# Editing a nanobody against an MmcQ/YjbR family protein

The binder covered a patch of β-strands and adjoining loops on an MmcQ/YjbR family DNA-binding protein from Oenococcus oeni. This surface combined aromatic and aliphatic side chains with a short acidic loop. The binder was a 118-residue nanobody, numbered sequentially here rather than by an antibody scheme. All structures and outcomes were computational predictions of the interface, not measurements.

Target sequence: MTNISLKSRIEHFQDFGNHLPHAKVYYREDWETLYFDLAGKMFGVMSLNAADNATVTLKGQPEANATLCEMYRDISAGYHMNKKHWIFIKLSTDELSDQEIEKMIENSYSLVFSNLSLSIRKSFAKVK

Starting nanobody: QVKLEESGGGLVQAGGSLRLSCAASGSLRGIMLLGWFRQAPGKEREFVADIMTIGGETYYADSVKGRFTIYRDNYKNTVYLQMNSLKPEDTAVYYCNAYNPSKREDYWGQGTQVTVSS

Here is the predicted structure of the unmutated complex.
């Protein structure tokens, strides 16, 4: 994958995350990464720079994460954080389509959403 | 460049408590996680606990959850690991770690020995 195509992919996933309800995806200078934010909670981080080692880090259920790591060379478990709940996806991947990664972003969003306080979740349900 | 210096290791009886400290100096730019790993003789280095430098979210290995607590003093750039209900299997060299996700780089302290006697 070229750096131009990889840059377009990064921009696409940033835009995709920004269109999830009440989510924002923005650059954090202090971490030097794009940060996927839902009500102050992280549901992902993504490389800004279009390089071969660019990744997106997403939350998932432990059993699903284990299956994904087994199925794809370009998905790995981290050793930081509770590694069962987080995967790294190589963004230069030819194994995974954009649509497959979008589903993983949506799943990470949903897991974080389900752990928000009831009052926050109710406030989101009232807004269309 | 971040530099990490551990202290607080020692010998303690099973069931006892110990607090490790890690002083971080230099630049924390790009550092998302500060935390602790440990390595017992003949074993691989393993994750113990992390804390995010922004927001303060914490993560624990299953083997230490409920017994160990990680926390920060942001003013001093110091990370602590409070270890309670210690077991002989907690005996290891404990390493402070800083993680830069953008570079995918780890920075390590020198390690501090924790020995838990039965």
């Amino acid at each position: 994958m070229t750096n131009i195509s990889l840059k377009s992919r990064i921009e696409h996933f940033q835009d995709f995350g920004n269109h999830l309800p009440h989510a924002k995806v923005y650059y954090r200078e202090d971490w030097e990464t794009l940060y996927f934010d839902l009500a102050g909670k992280m549901f992902g981080v993504m490389s800004l720079n279009a390089a071969d080692n660019a990744t997106v880090t997403l939350k998932g259920q432990p059993e699903a994460n284990a299956t994904l790591c087994e199925m794809y060379r370009d998905i790995s478990a981290g050793y930081h954080m509770n590694k069962k709940h987080w995967i790294f996806i190589k963004l230069s991947t030819d194994e995974l389509s954009d649509q497959e990664i979008e589903k993983m972003i949506e799943n990470s969003y949903s897991l974080v959403f389900s752990n928000l306080s009831l009052s926050i979740r109710k406030s989101f349900a009232k807004v269309k | 460049q971040v530099k990490l210096e551990e202290s607080g290791g020692g010998l303690v009886q099973a069931g006892g408590s110990l607090r490790l400290s890690c002083a971080a100096s230099g630049s924390l730019r790009g550092i998302m996680l500060l935390g602790w790993f440990r390595q017992a003789p003949g074993k691989e280095r393993e994750f113990v606990a992390d804390i995010m430098t922004i927001g303060g979210e914490t993560y624990y290995a299953d083997s230490v959850k409920g017994r160990f607590t990680i926390y920060r003093d942001n003013y001093k750039n110091t990370v602590y690991l409070q270890m309670n209900s210690l077991k002989p299997e907690d005996t290891a060299v404990y390493y402070c770690n800083a993680y830069n996700p953008s570079k995918r780089e780890d920075y390590w302290g020198q390690g501090t020995q924790v020995t838990v006697s039965s």

## The three CDR loops

Round 1 put tyrosine in place of CDR1 Ile31, and the variant was expected to bind about as strongly as the starting design, which remained the current lead. Both side chains only grazed target Asp30 and Trp31, suggesting a peripheral position.

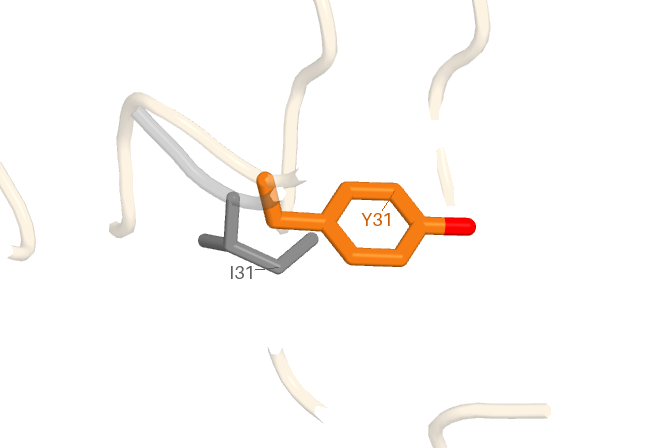
Tyrosine in place of Ile31, with the old side chain gray and the new one orange; target residues, blue in these close-ups, were too distant to draw. These views use one predicted model apiece and draw its polar contacts as dashes; some don't hold up in repeat predictions, and the text doesn't count them.

Round 2 put arginine in place of CDR2 Thr53, and the sequence was predicted to bind more loosely. Threonine had hydrogen-bonded to target Trp31, whereas arginine only brushed Asp30 and Trp31. The short hydroxyl side chain apparently suited that spot better.

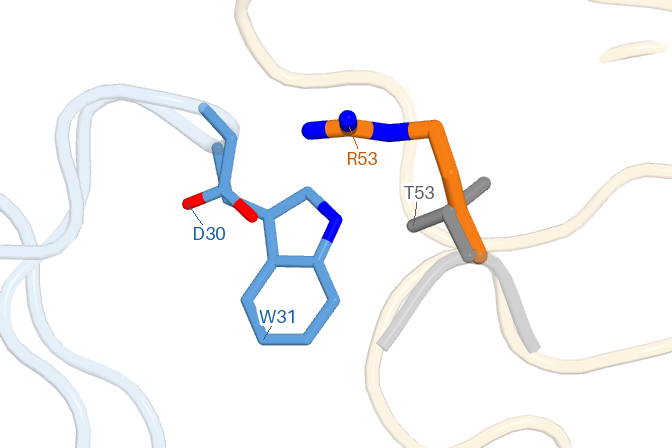
Arginine in place of Thr53 near target Asp30 and Trp31, with the old binder laid onto the new pose.

With phenylalanine in place of CDR3 Arg104 in round 3, computed binding was on par with the current lead. Arginine had rested against target Thr55 and Phe88, and the ring kept only Phe88. The positive charge seemed dispensable.

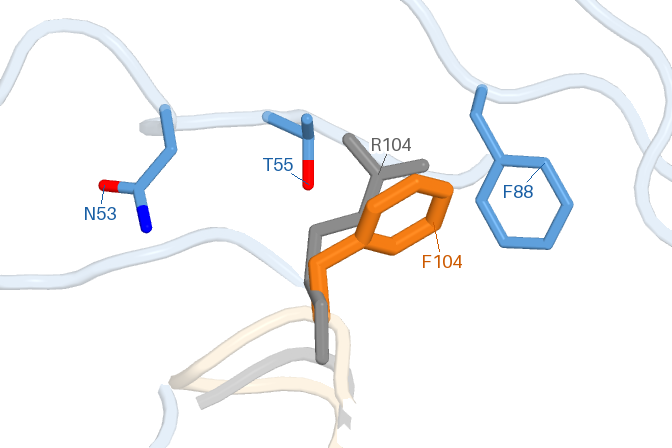
Phenylalanine in place of Arg104, with target Asn53, Thr55 and Phe88.

Round 4, lysine in place of CDR1 Arg29, was predicted to be neutral for binding. Arginine had formed salt bridges with target Glu29 and Glu32. Lysine still paired with Glu29 and lay against Glu32, which apparently sufficed.

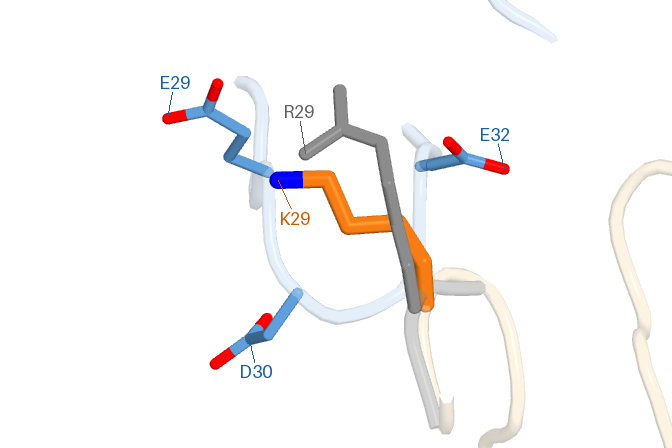
Lysine in place of Arg29, with target Glu29, Asp30 and Glu32.

Round 5 put phenylalanine in place of CDR3 Tyr99, and the variant was expected to bind about as strongly. Without its hydroxyl, the ring stayed against target His80 and also met Phe88. The starting design was still the current lead.

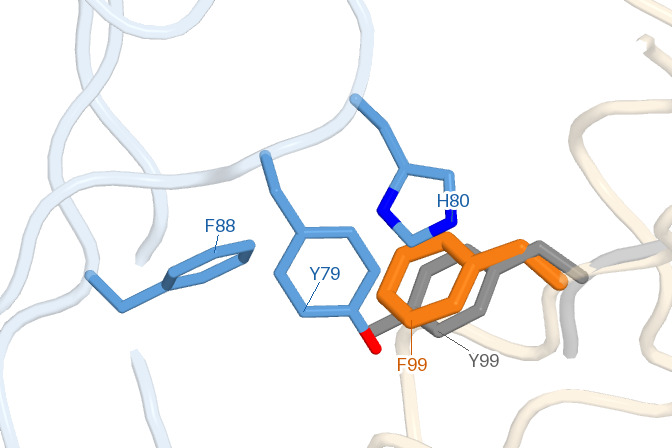
Phenylalanine in place of Tyr99, with target Tyr79, His80 and Phe88.

## The acidic loop and neighboring strands

In round 6, the sequence with tyrosine in place of CDR1 Gly30 was predicted to bind more loosely. Glycine had made a backbone-to-backbone hydrogen bond with target Asp30. Tyrosine lost it and leaned on target Glu32, while binder Arg29 lost its salt bridge to that glutamate. The ring may have crowded the closely fitted loops.

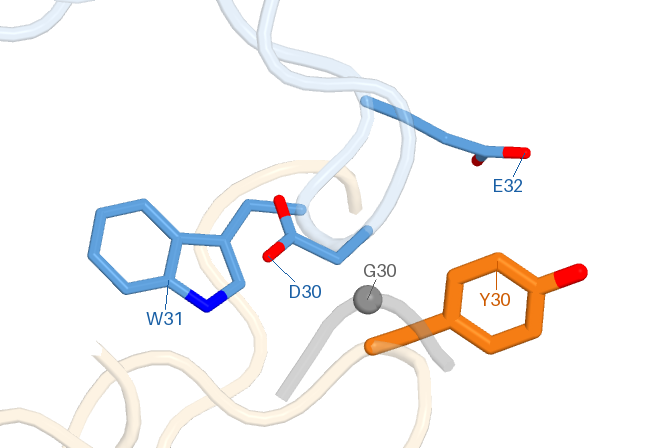
Tyrosine in place of Gly30, with target Asp30, Trp31 and Glu32.

Round 7 combined threonine in place of Gly30 with tyrosine in place of CDR3 Pro101, and computed binding was weaker than that of the current lead. Threonine kept the backbone bond and touched target Glu32. Proline had only skimmed target Trp31 and Thr33, whereas tyrosine lay against Val45, Thr57 and Phe88 and hydrogen-bonded to Thr55 and Thr57. However, binder Arg29, Met52 and Ile54 lost packing along the acidic loop. Neither edit could be blamed individually.

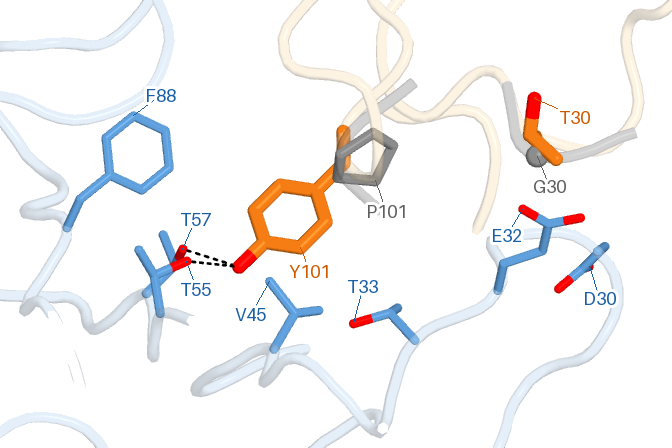
Threonine in place of Gly30 and tyrosine in place of Pro101, with target residues including Asp30, Glu32, Val45, Thr55, Thr57 and Phe88.

## The surfaces around target Trp31 and His80

Round 8, tyrosine in place of CDR2 Ile54, was predicted to stabilize binding, and the variant became the current lead. Isoleucine had touched target Arg28, Asp30 and Trp31, and tyrosine exchanged Asp30 for Tyr35. A broad ring plausibly fitted these aromatic and guanidinium groups better, although binder Asn97 lost its hydrogen bond to target His80.

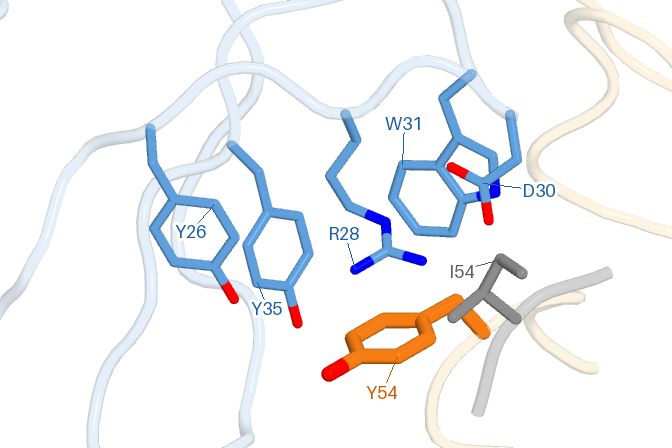
Tyrosine in place of Ile54, with target Tyr26, Arg28, Asp30, Trp31 and Tyr35.

Round 9 put proline in place of the new Tyr54, and the variant was predicted to bind less strongly. Proline met target Trp31 and Val45 but not Arg28 or Tyr35. The pose shifted, and binder Gly30 lost its backbone bond. Proline's short reach and constrained backbone may both have contributed, and Tyr54 was kept.

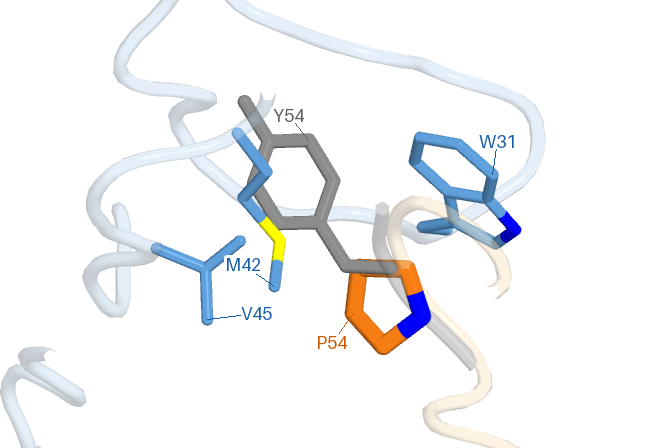
Proline in place of Tyr54 near target Trp31, Met42 and Val45, with the old binder laid onto the new pose.

In round 10, the sequence with leucine in place of CDR2 Met52 and phenylalanine in place of Tyr99 was predicted to bind more tightly, and both edits entered the current lead. Like methionine, leucine nestled against target Trp31 and Met42, perhaps with less flexibility to lose. Tyr99 had by then touched only target Phe88, and phenylalanine added His80. That edit had been neutral in round 5, but the background differed and leucine was never tested alone, so the credit remained unassigned.

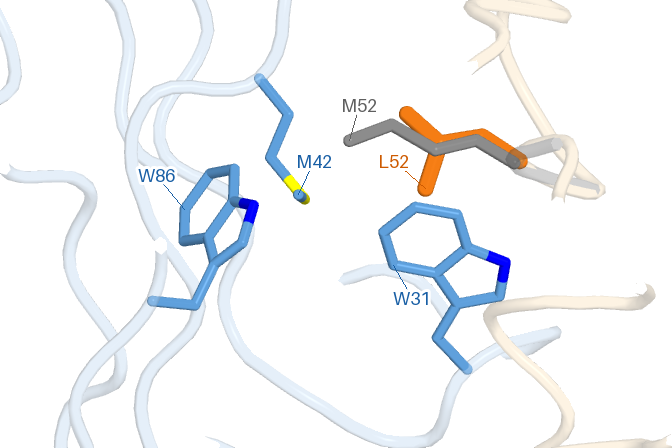
Leucine in place of Met52, with target Trp31, Met42 and Trp86.

Round 11 paired tryptophan in place of CDR2 Asp50 with serine in place of Arg104, and computed binding was far weaker than that of the current lead. Asp50 had no consistent contact in that lead, though it had originally hydrogen-bonded to the backbone of target Met81. Tryptophan pressed against target His80 and Met81, while serine gave up arginine's contact with Phe88. Crowding by the indole was plausible, but the edits were not separated.

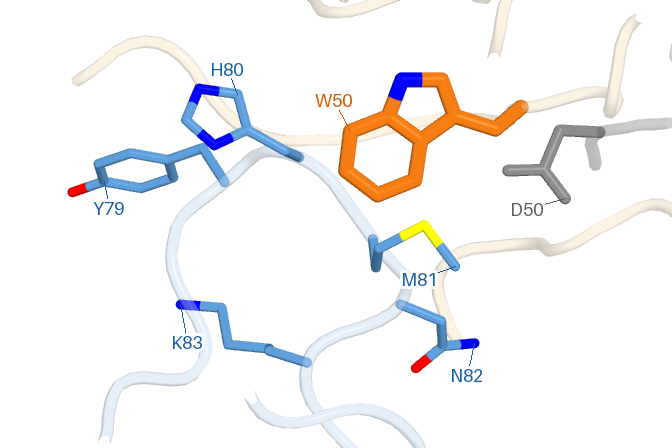
Tryptophan in place of Asp50, with target Tyr79, His80, Met81, Asn82 and Lys83.

## The CDR1 and CDR3 contacts

Round 12, glutamate in place of Gly30, was predicted to be strongly destabilizing for binding. Glycine had bonded to the backbone of target Asp30, but the variant could not be placed with confidence, leaving its contacts unknown. Added bulk and repulsion from target Glu29, Asp30 and Glu32 were possible causes.

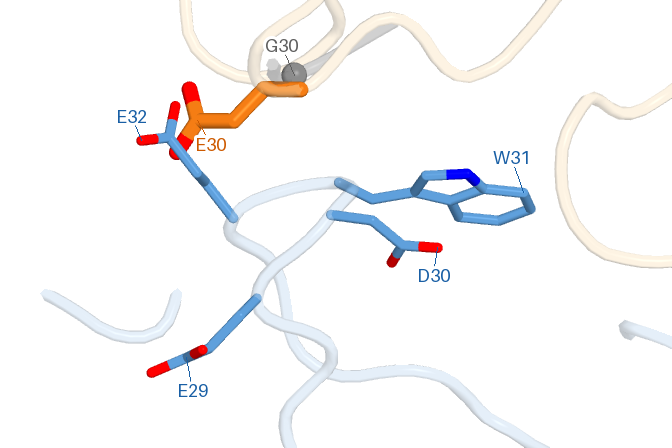
Glutamate in place of Gly30 near target Glu29, Asp30, Trp31 and Glu32, with the variant laid onto the earlier design's pose.

Round 13 put threonine in place of Arg104, and the variant was expected to bind about as strongly, so arginine stayed. Threonine lost the contact with target Phe88 and only grazed Asn53. This tolerance of a small side chain made tryptophan the likelier cause of the decline in round 11.

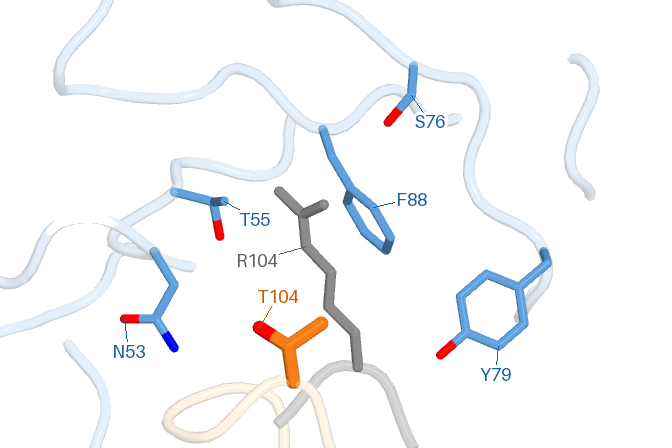
Threonine in place of Arg104, with target Asn53, Thr55, Ser76, Tyr79 and Phe88.

In round 14, the sequence with isoleucine in place of Pro101 was predicted to bind more tightly and became the current lead. Proline had made no lasting contact, whereas isoleucine settled against target Val45, and neighboring binder Ser102 gained a hydrogen bond to target Glu32. The branched side chain probably covered hydrophobic surface that proline had left unused.

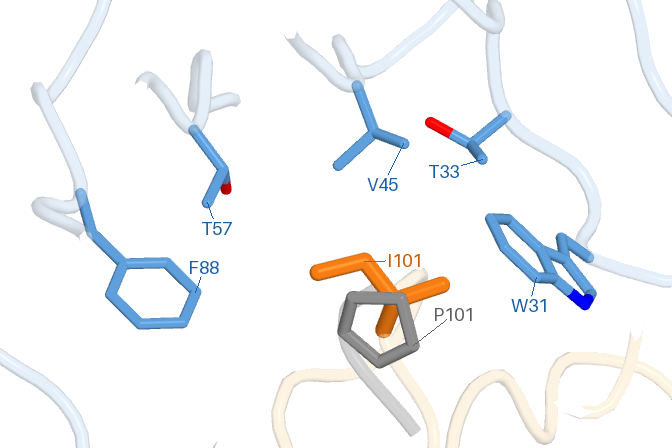
Isoleucine in place of Pro101, with target Trp31, Thr33, Val45, Thr57 and Phe88.

With lysine in place of Arg104 in round 15, computed binding was on par with the current lead, which was retained. Lysine traded arginine's packing on target Phe88 for hydrogen bonds to Ser47, Thr55 and the Asn53 backbone, while binder Ser102 lost its bond to target Glu32. The new polar contacts brought no apparent net benefit.

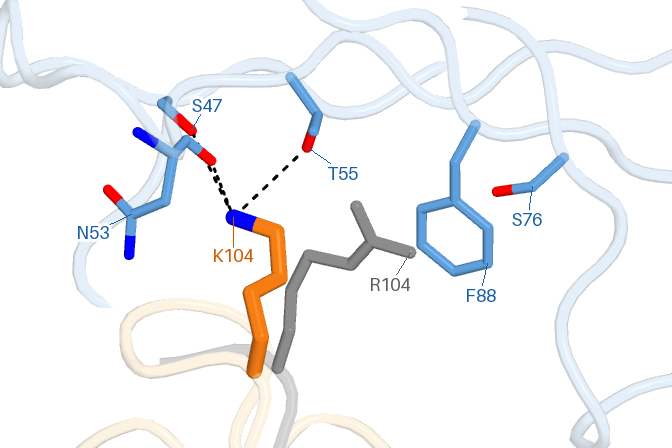
Lysine in place of Arg104, with target Ser47, Asn53, Thr55, Ser76 and Phe88.

## The interface as a whole

The best design came from round 14 and carried Leu52, Tyr54, Phe99 and Ile101. It was predicted to bind far better than the starting nanobody, with a confidently modelled interface.

Final nanobody: QVKLEESGGGLVQAGGSLRLSCAASGSLRGIMLLGWFRQAPGKEREFVADILTYGGETYYADSVKGRFTIYRDNYKNTVYLQMNSLKPEDTAVYYCNAFNISKREDYWGQGTQVTVSS

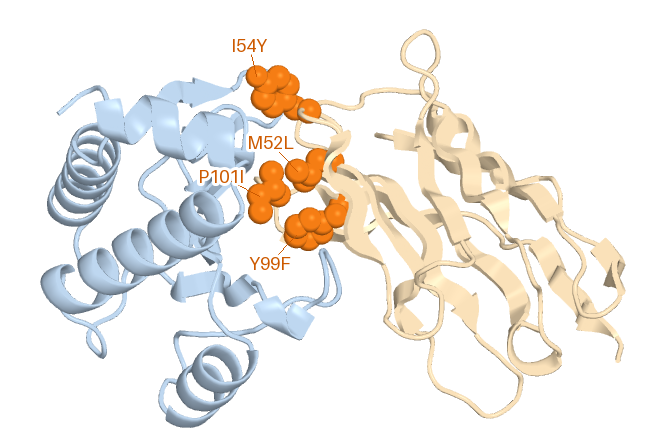
The final complex, with the target pale blue, the binder pale orange and side chains that differ from the start as orange spheres.

The predictions favored nonpolar and aromatic side chains over the target's hydrophobic patches. Binder Tyr54 suited target Arg28, Trp31 and Tyr35, and Ile101 suited Val45. As a pair, binder Leu52 against target Trp31 and Met42 and Phe99 against His80 and Phe88 were also favored. Binder Met32, Leu33, Phe37 and Tyr59, never edited, added packing around target Trp31 and Tyr79 to Met81.

At the target's acidic loop, the predictions favored glycine at binder position 30 and threonine at 53, and accepted either arginine or lysine at 29. Positions 31 and 104 tolerated the single edits tried. The predictions argued against tyrosine or glutamate at 30, arginine at 53, proline at 54 and probably tryptophan at 50. New contacts were no assurance of stronger predicted binding, especially when the fit along the acidic loop was disturbed.